Mutating a nanobody against a bacterial BrnT family toxin

The target surface covered by the nanobody was a stretch of β-strands and adjoining loops on a bacterial BrnT family toxin, rich in aromatic side chains and extending to the C-terminal tail. All binding outcomes here were predicted from modeled complexes, and neither structures nor affinities were measured.

Target sequence: MKFVWDEHKNQINIKKHGVSFDEAKEVFDGSPLVYFDVDSSLNEDRYIAIGFSGARLLAVAFVNRDAGTTRIISARKALKSEEKRYGRGY

Starting binder sequence: QVKLEESGGGLVQAGGSLRLSCAASGSTSDIFMVGWFRQAPGKEREFVADILLKPDMRYYADSVKGRFTIYRDNYKNTVYLQMNSLKPEDTAVYYCNARSKPGNEQYWGQGTQVTVSS

In silico complex, binder last:
């Protein structure tokens, strides 16, 4: 699996959320809970992956690109509701 | 509406293999993720494996990594769980789960029994 992102957006995300996209990609090394992001899926299908990057639970917005490439759009700490869904596993 | 039918369960000796199938029918074009869960007697249902259908990401519980493989057949709307090196601890009812967009609706199959004898 390959990951791509806009480096300018990565720097904004670090400043805003305290999460780098390098940390965010670690979520995909585990077993993330994935759901469709209906509010953000206007021009393309966007998904949210809920999973751990080491010790903290993140929510990572991503889109799928051709050839097995994943584009990271944003990353933040998971909300309490997302933590509950993650604990359930579905 | 989506219907899921599991098949392929049965009785097998430890060290053996089984392949489970989850056939989806109905309004399947919006399904984005399919997975397998299992429930042993007296235990809670637990995650086994998931496949995100596009771009084909596959995830496994630690207890099954290296032994189980989830994959799909694009031509048959069917997801498979290949289970190798089976252990008595793998004995459970195995359930298929599908999620569809846009509302993240979930669908469950009826389950298929896997029994691993020593």
């Amino acid at each position: 699996m390959k990951f791509v992102w806009d480096e300018h957006k990565n720097q904004i995300n670090i400043k805003k959320h305290g999460v780098s996209f390098d940390e965010a990609k670690e979520v995909f090394d585990g077993s993330p809970l994935v759901y469709f992001d209906v509010d953000s899926s206007l021009n393309e299908d966007r998904y949210i992956a809920i999973g751990f990057s080491g010790a903290r639970l993140l929510a990572v917005a991503f889109v799928n690109r051709d050839a097995g490439t994943t584009r990271i759009i944003s990353a933040r700490k998971a909300l309490k509701s997302e933590e509950k869904r993650y604990g359930r596993g579905y | 509406q989506v219907k899921l039918e599991e098949s392929g369960g049965g009785l097998v000796q430890a060290g053996g293999s089984l392949r489970l199938s989850c056939a989806a029918s109905g309004s399947t074009s919006d399904i984005f993720m399919v997975g397998w869960f299992r429930q042993a007697p007296g235990k809670e249902r637990e995650f086994v494996a998931d496949i995100l259908l596009k771009p084909d990401m596959r995830y496994y519980a630690d207890s099954v990594k290296g032994r189980f493989t989830i994959y799909r057949d694009n031509y048959k709307n069917t997801v498979y769980l290949q289970m190798n090196s089976l252990k008595p601890e793998d004995t459970a009812v195995y359930y298929c789960n599908a999620r569809s967009k846009p509302g993240n609706e979930q669908y469950w199959g009826q389950g298929t029994q896997v029994t691993v004898s020593s």

Residues were numbered sequentially along each chain, without an antibody numbering scheme. At the start, the binder's CDR1 lay against target V34, Y35, F36 and Y47, and its CDR2 against target M1, F28, S31, P32, F62 and N64. CDR3 ran along target V34 to F36 and reached D45 and Y90, while framework residues met target S31, G89 and Y90. Each mutant was made from, and compared with, the best design so far, called the parent sequence.

Predicted affinity for the target fell after Y59E in CDR2. The tyrosine had rested against target S31 and P32, and the glutamate mutant could not be placed on the target with confidence. Replacing a ring with a carboxylate probably removed a good partner for the proline and put a charge where it was poorly compensated. The parent sequence was kept.

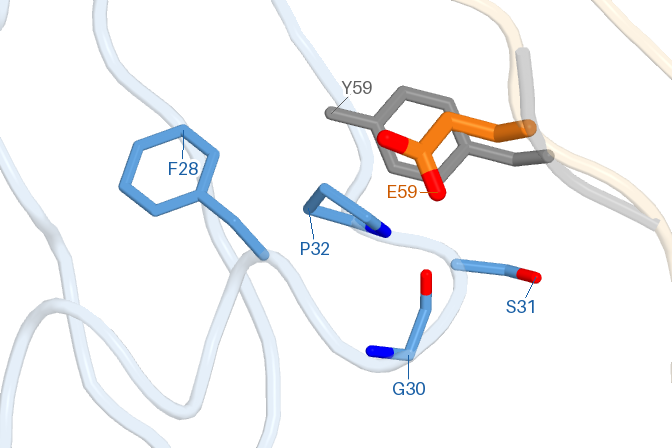
Y59E beside target F28, G30, S31 and P32, with the old side chain in gray, the new one in orange and target residues in blue. The close-ups each come from a single predicted structure, whose polar contacts are dashed; some don't hold up in repeat predictions, and the text doesn't count them.

With M33S/L52I/P55I, binding was expected to increase relative to the parent sequence. In CDR1, M33 had touched target V34, whereas serine made no lasting contact. In CDR2, the leucine at 52 had met target F62, and isoleucine met V34 instead. I55 kept the proline's contact with target N64, and binder P102 picked up target V38. The branched hydrocarbon side chains may have fitted the strands better, although no single mutation could be credited. All three were carried forward.

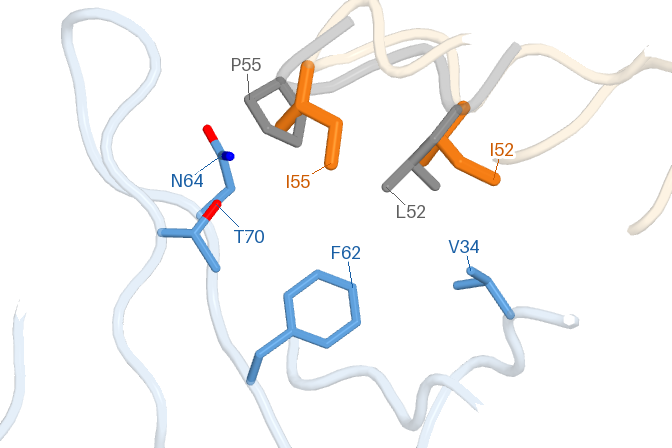
L52I and P55I with target V34, F62, N64 and T70.

P102R in CDR3 tightened the binder's modeled hold on the target. The proline had lain against target F36 and V38, yet the arginine found no stable partner. Elsewhere, binder I52 and I55 both gained contact with target Y47. Removing the rigid proline may have let the binder settle more closely at CDR2, an indirect effect. This mutant became the parent sequence.

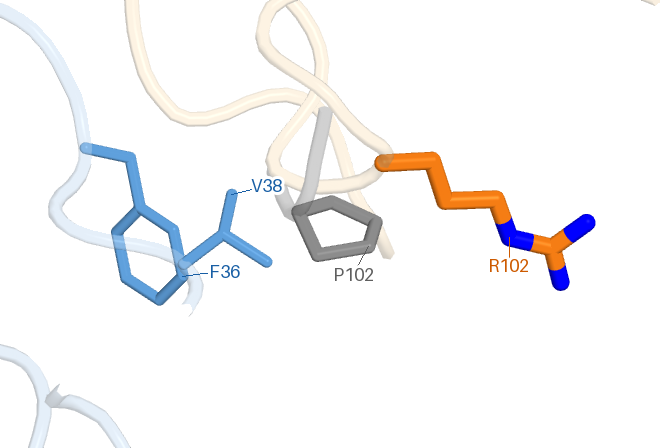
P102R with target F36 and V38.

Given N104T in CDR3, the mutant was expected to roughly equal the parent sequence in binding. The asparagine had touched target Y35 and hydrogen-bonded to the backbone of target F36, and threonine maintained neither contact. Binder K101 lost its salt bridge to target D45, while binder K54 packed against D45 and binder R99 against target Y90. Either the gains offset the losses or the lost bonds had been worth little. The mutation was not kept.

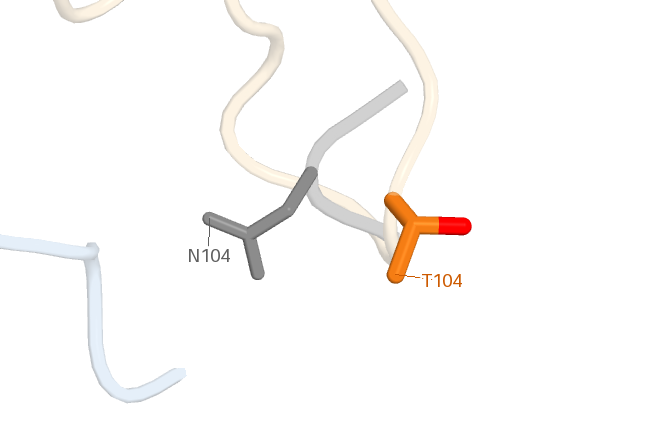
N104T, with the old binder laid onto the new pose and no target residue close enough to be drawn.

I52T/M57R/N104Q was predicted to hinder binding severely, and no reliable complex emerged. In the parent sequence, I52 had contacted target V34 and Y47, M57 had lain among target M1, F28 and F62, and N104 had bonded to the target backbone. Putting a hydroxyl and a positive charge against largely nonpolar surface was a plausible cause, though the three mutations were not separated. All were dropped.

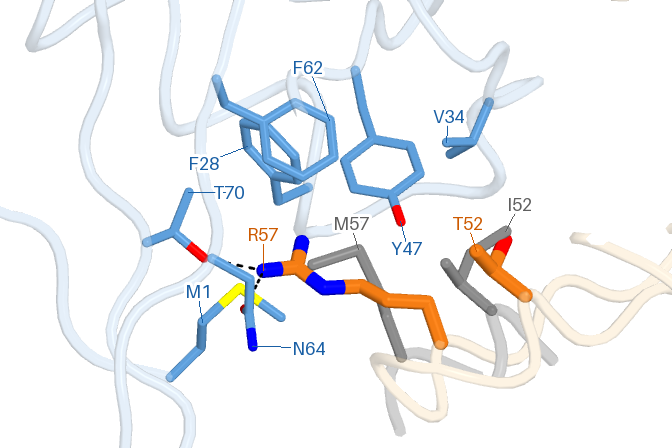
M57R and I52T with target M1, F28, V34, Y47 and F62.

The Y59W mutant's engagement with the target likely remained steady in the model. The tyrosine had covered target S31, P32 and V34, and the larger indole kept P32 and V34 while exchanging S31 for F28. The site apparently accepted a bigger ring without rewarding it, so tyrosine stayed.

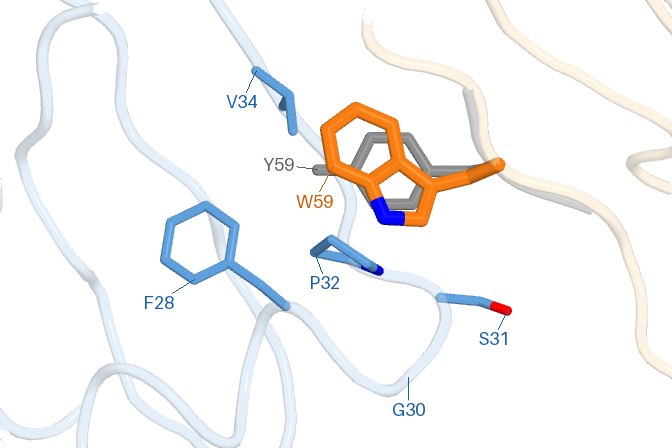
Y59W with target F28, S31, P32 and V34.

Computed affinity dropped sharply after K54Y/I55L/M57L, all in CDR2. K54 had formed a salt bridge with target D45, whereas tyrosine only grazed target N64. L55 kept the isoleucine's contacts with target Y47 and N64 and added F62, but L57 retained only target M1, giving up F28 and F62. Binder I52 also lost target Y47. The missing charge pair and thinner aromatic packing could both have contributed, and the mutant was set aside.

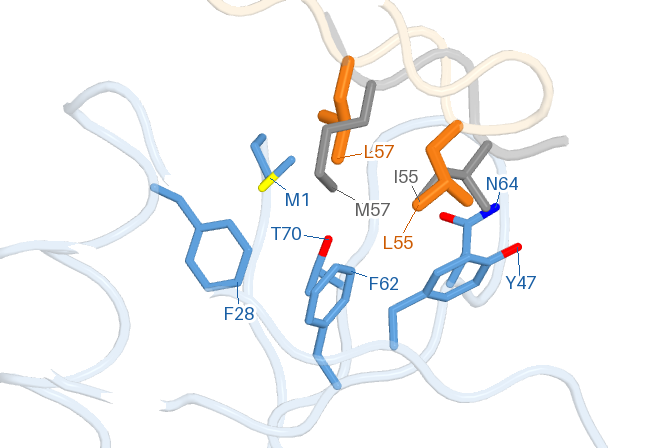
I55L and M57L with target M1, F28, Y47, F62 and N64.

With I52G/K101F, binding was expected to decrease greatly relative to the parent sequence, and the docking geometry became uncertain. Glycine removed the side chain that had met target V34 and Y47. In CDR3, K101 had lain along target F36 and paired with D45, a charge interaction that phenylalanine could not make. Either loss might have been responsible, and neither mutation was retained.

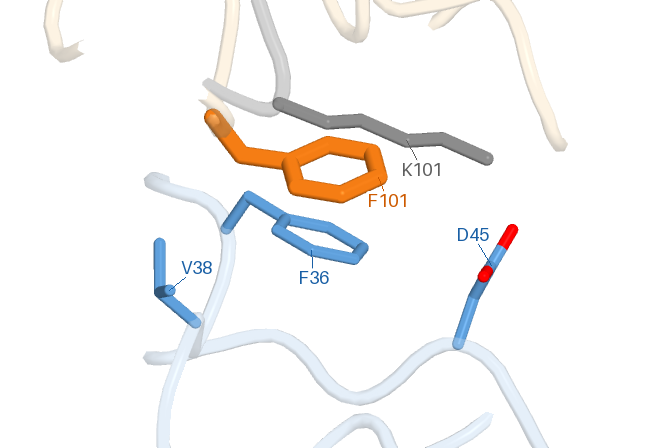
K101F with target F36, V38 and D45, the mutant laid onto the earlier design's pose.

Y59H/N104G strengthened the binder's predicted grip on the target. Histidine kept the tyrosine's contacts with target P32 and V34, though not S31, and glycine gave up the asparagine's contacts with target Y35 and F36. Binder K101 lost its salt bridge to target D45, and binder R99 came near the like-charged target R85. These contacts did not explain the gain. A compact ring or a more flexible CDR3 might have helped, and both mutations entered the parent sequence.

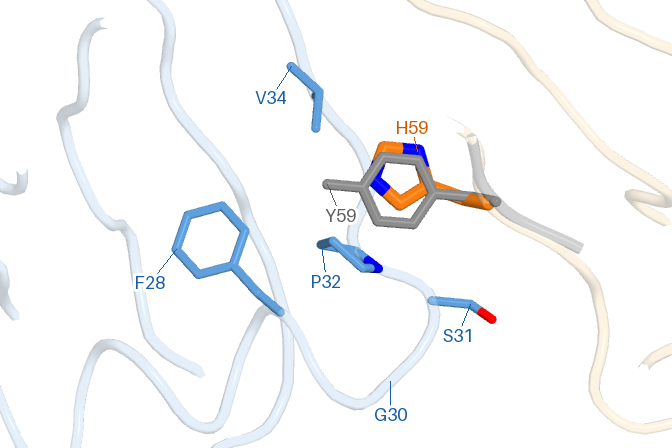
Y59H with target F28, S31, P32 and V34.

Given Q106L in CDR3, the mutant was expected to bind about as well as the parent sequence. Leucine lay against target Y90 as glutamine had, while binder F32 gained target V34 and binder R99 gained Y90. A more hydrophobic neighbor for the tail tyrosine seemed to offer no advantage, and it was not adopted.

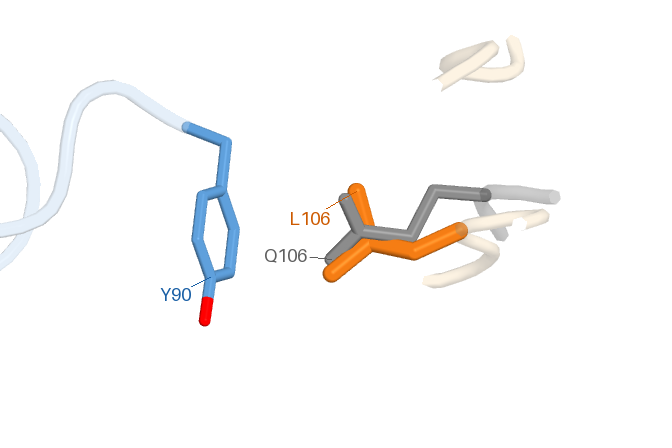
Q106L with target Y90.

Q106Y was predicted to be essentially neutral for binding. The new ring took over the glutamine's contact with target Y90, and binder R99 again reached that residue. Pairing aromatic rings brought no apparent benefit here, so the parent sequence stood.

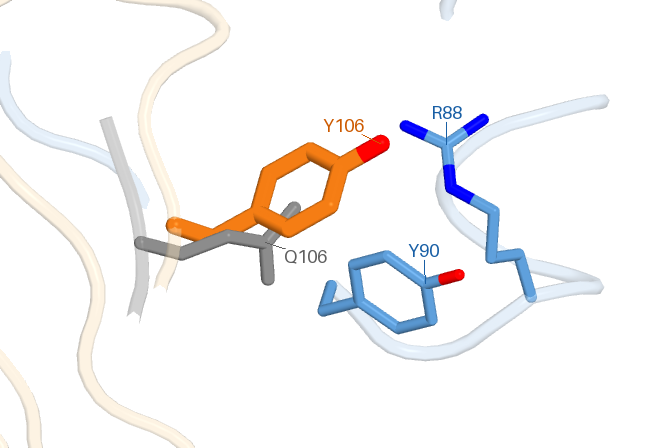
Q106Y with target R88 and Y90.

The K54L/N97L mutant's modeled engagement with the target likely weakened. In CDR2, leucine scarcely reached target D45, with which the lysine had formed a salt bridge. In CDR3, L97 packed against target Y90, which the asparagine had only brushed. Binder K101 regained its bridge to D45. These gains perhaps failed to make up for losing K54, though that mutation was not tested alone. The pair was discarded.

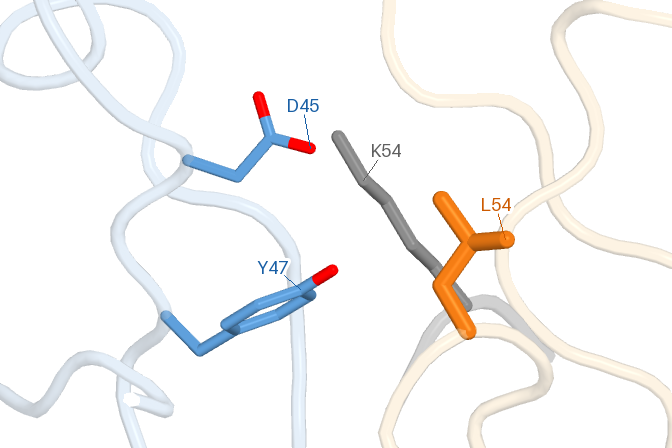
K54L with target D45 and Y47.

Predicted affinity was little changed after R99K in CDR3. The arginine had hydrogen-bonded to the backbone of target V34 while sitting near target R85, whereas lysine lay against target Y90. Binder F32 gained target V34 and Y47, binder framework F47 gained target S31, and binder H59 lost target V34. The new packing and relief from charge repulsion may have balanced the lost bond. Arginine was kept.

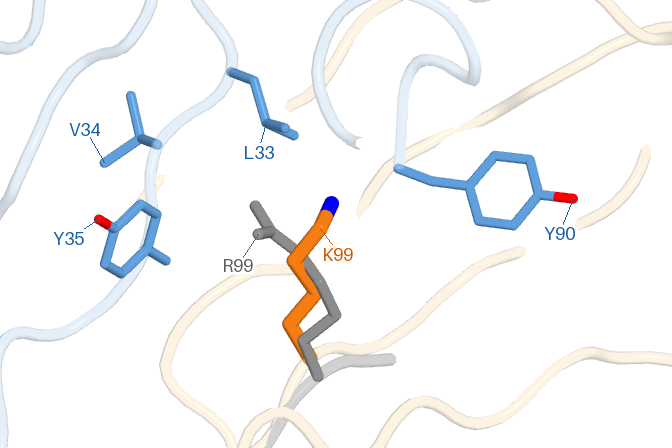
R99K with target L33, V34, Y35 and Y90.

With I55L/R99V, binding was expected to fall far below that of the parent sequence, and the model found no dependable binding orientation. I55 had contacted target Y47, F62 and N64, and leucine changed its branching. Valine at 99 lacked both the reach and the polar tip of arginine or lysine. I55L had also appeared in an earlier large loss, but never alone, so the cause stayed unresolved. Neither mutation was kept.

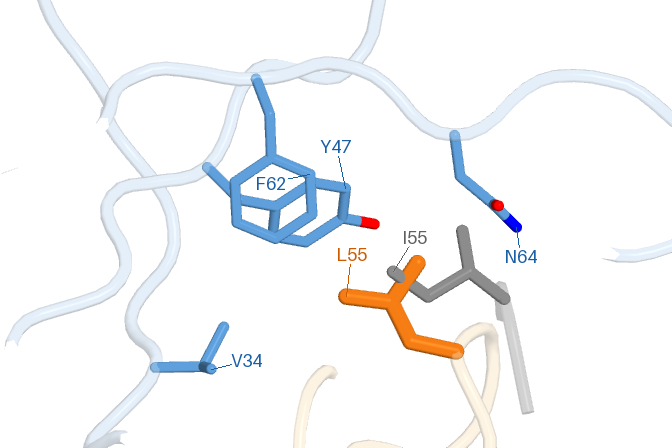
I55L with target V34, Y47, F62 and N64.

I55G greatly loosened the binder's computed hold on the target. Glycine left the isoleucine's site at target Y47, F62 and N64 and only skimmed target D66, A67 and G68. Binder K54 traded its salt bridge to target D45 for a backbone hydrogen bond to target N64. Binder H59 lost target V34, although binder F32 gained V34 and Y47. The isoleucine appeared to anchor CDR2, and it was retained.

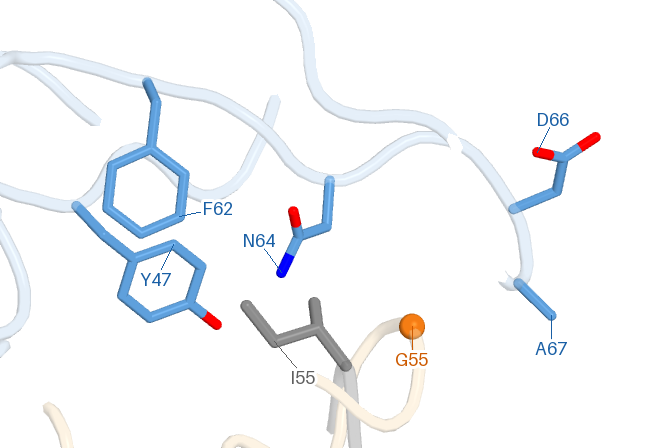
I55G with target Y47, F62, N64, D66 and A67.

Given I55S, the mutant was expected to fall far short of the parent sequence in binding, and its position on the target was poorly defined. A small polar serine presumably could not cover target Y47 and F62 as isoleucine had. Together with the glycine result, this pointed to a need for nonpolar bulk at 55, and isoleucine stayed.

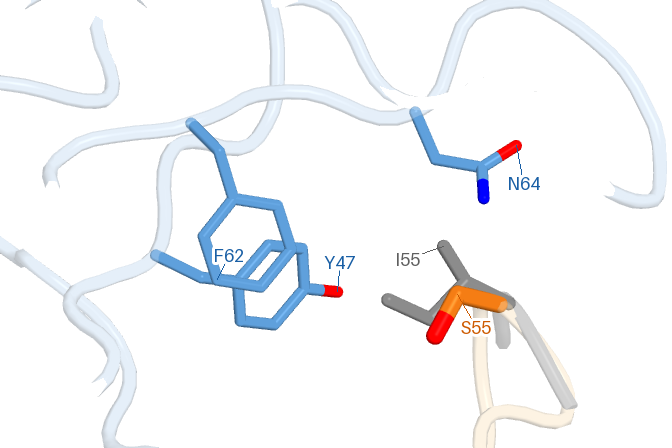
I55S with target Y47, F62 and N64, the mutant laid onto the earlier design's pose.

Q106N was predicted to help binding. The shorter amide preserved the glutamine's contact with target Y90, and binder R99 also came to lie against Y90. That extra contact had appeared with the neutral leucine and tyrosine mutants too, so it did not account for the gain by itself. A smaller side chain may simply have fitted better beside the tail. The mutation was carried forward.

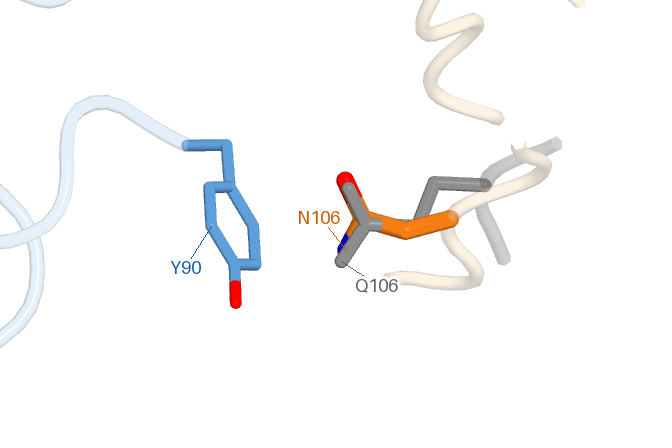
Q106N with target Y90.

The best design overall carried M33S/L52I/P55I/Y59H/P102R/N104G/Q106N. It was predicted to bind far better than the starting nanobody, with a confidently modeled interface.

Final binder sequence: QVKLEESGGGLVQAGGSLRLSCAASGSTSDIFSVGWFRQAPGKEREFVADIILKIDMRHYADSVKGRFTIYRDNYKNTVYLQMNSLKPEDTAVYYCNARSKRGGENYWGQGTQVTVSS

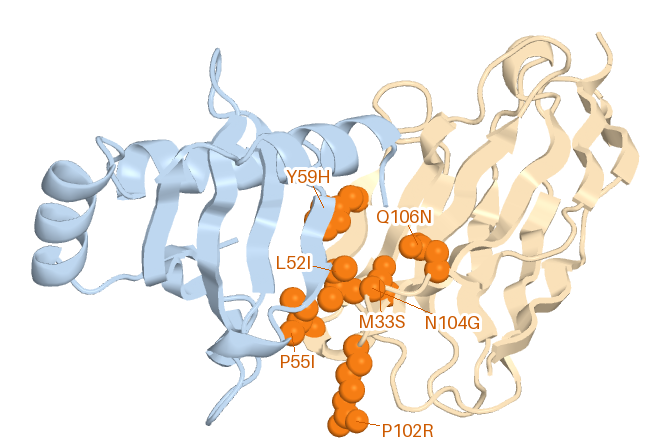
The whole final complex, with the target in pale blue, the binder in pale orange and side chains that differ from the start as orange spheres.

The predictions favored a nonpolar CDR2 face against target M1, F28, V34, Y47 and F62, supplied by binder I52, I55 and M57. The evidence was clearest at 55, where glycine and serine were each very costly. Positions 52 and 57 were changed only in combinations, which argued more tentatively against shrinking 52 or putting polar groups at either. The models also favored a ring at binder 59 over target P32, with glutamate to be avoided, and, less directly, lysine at binder 54 opposite target D45.

Binder F32 and K101 covered target F36, and binder Y60 bonded through its backbone to target S31. Binder F37, R45, R99, N106 and W108 surrounded target Y90. The predictions accepted a long basic side chain at 99 and preferred a short amide at 106, where leucine and tyrosine added nothing. Direct contacts from binder 33, 102 and 104 appeared dispensable.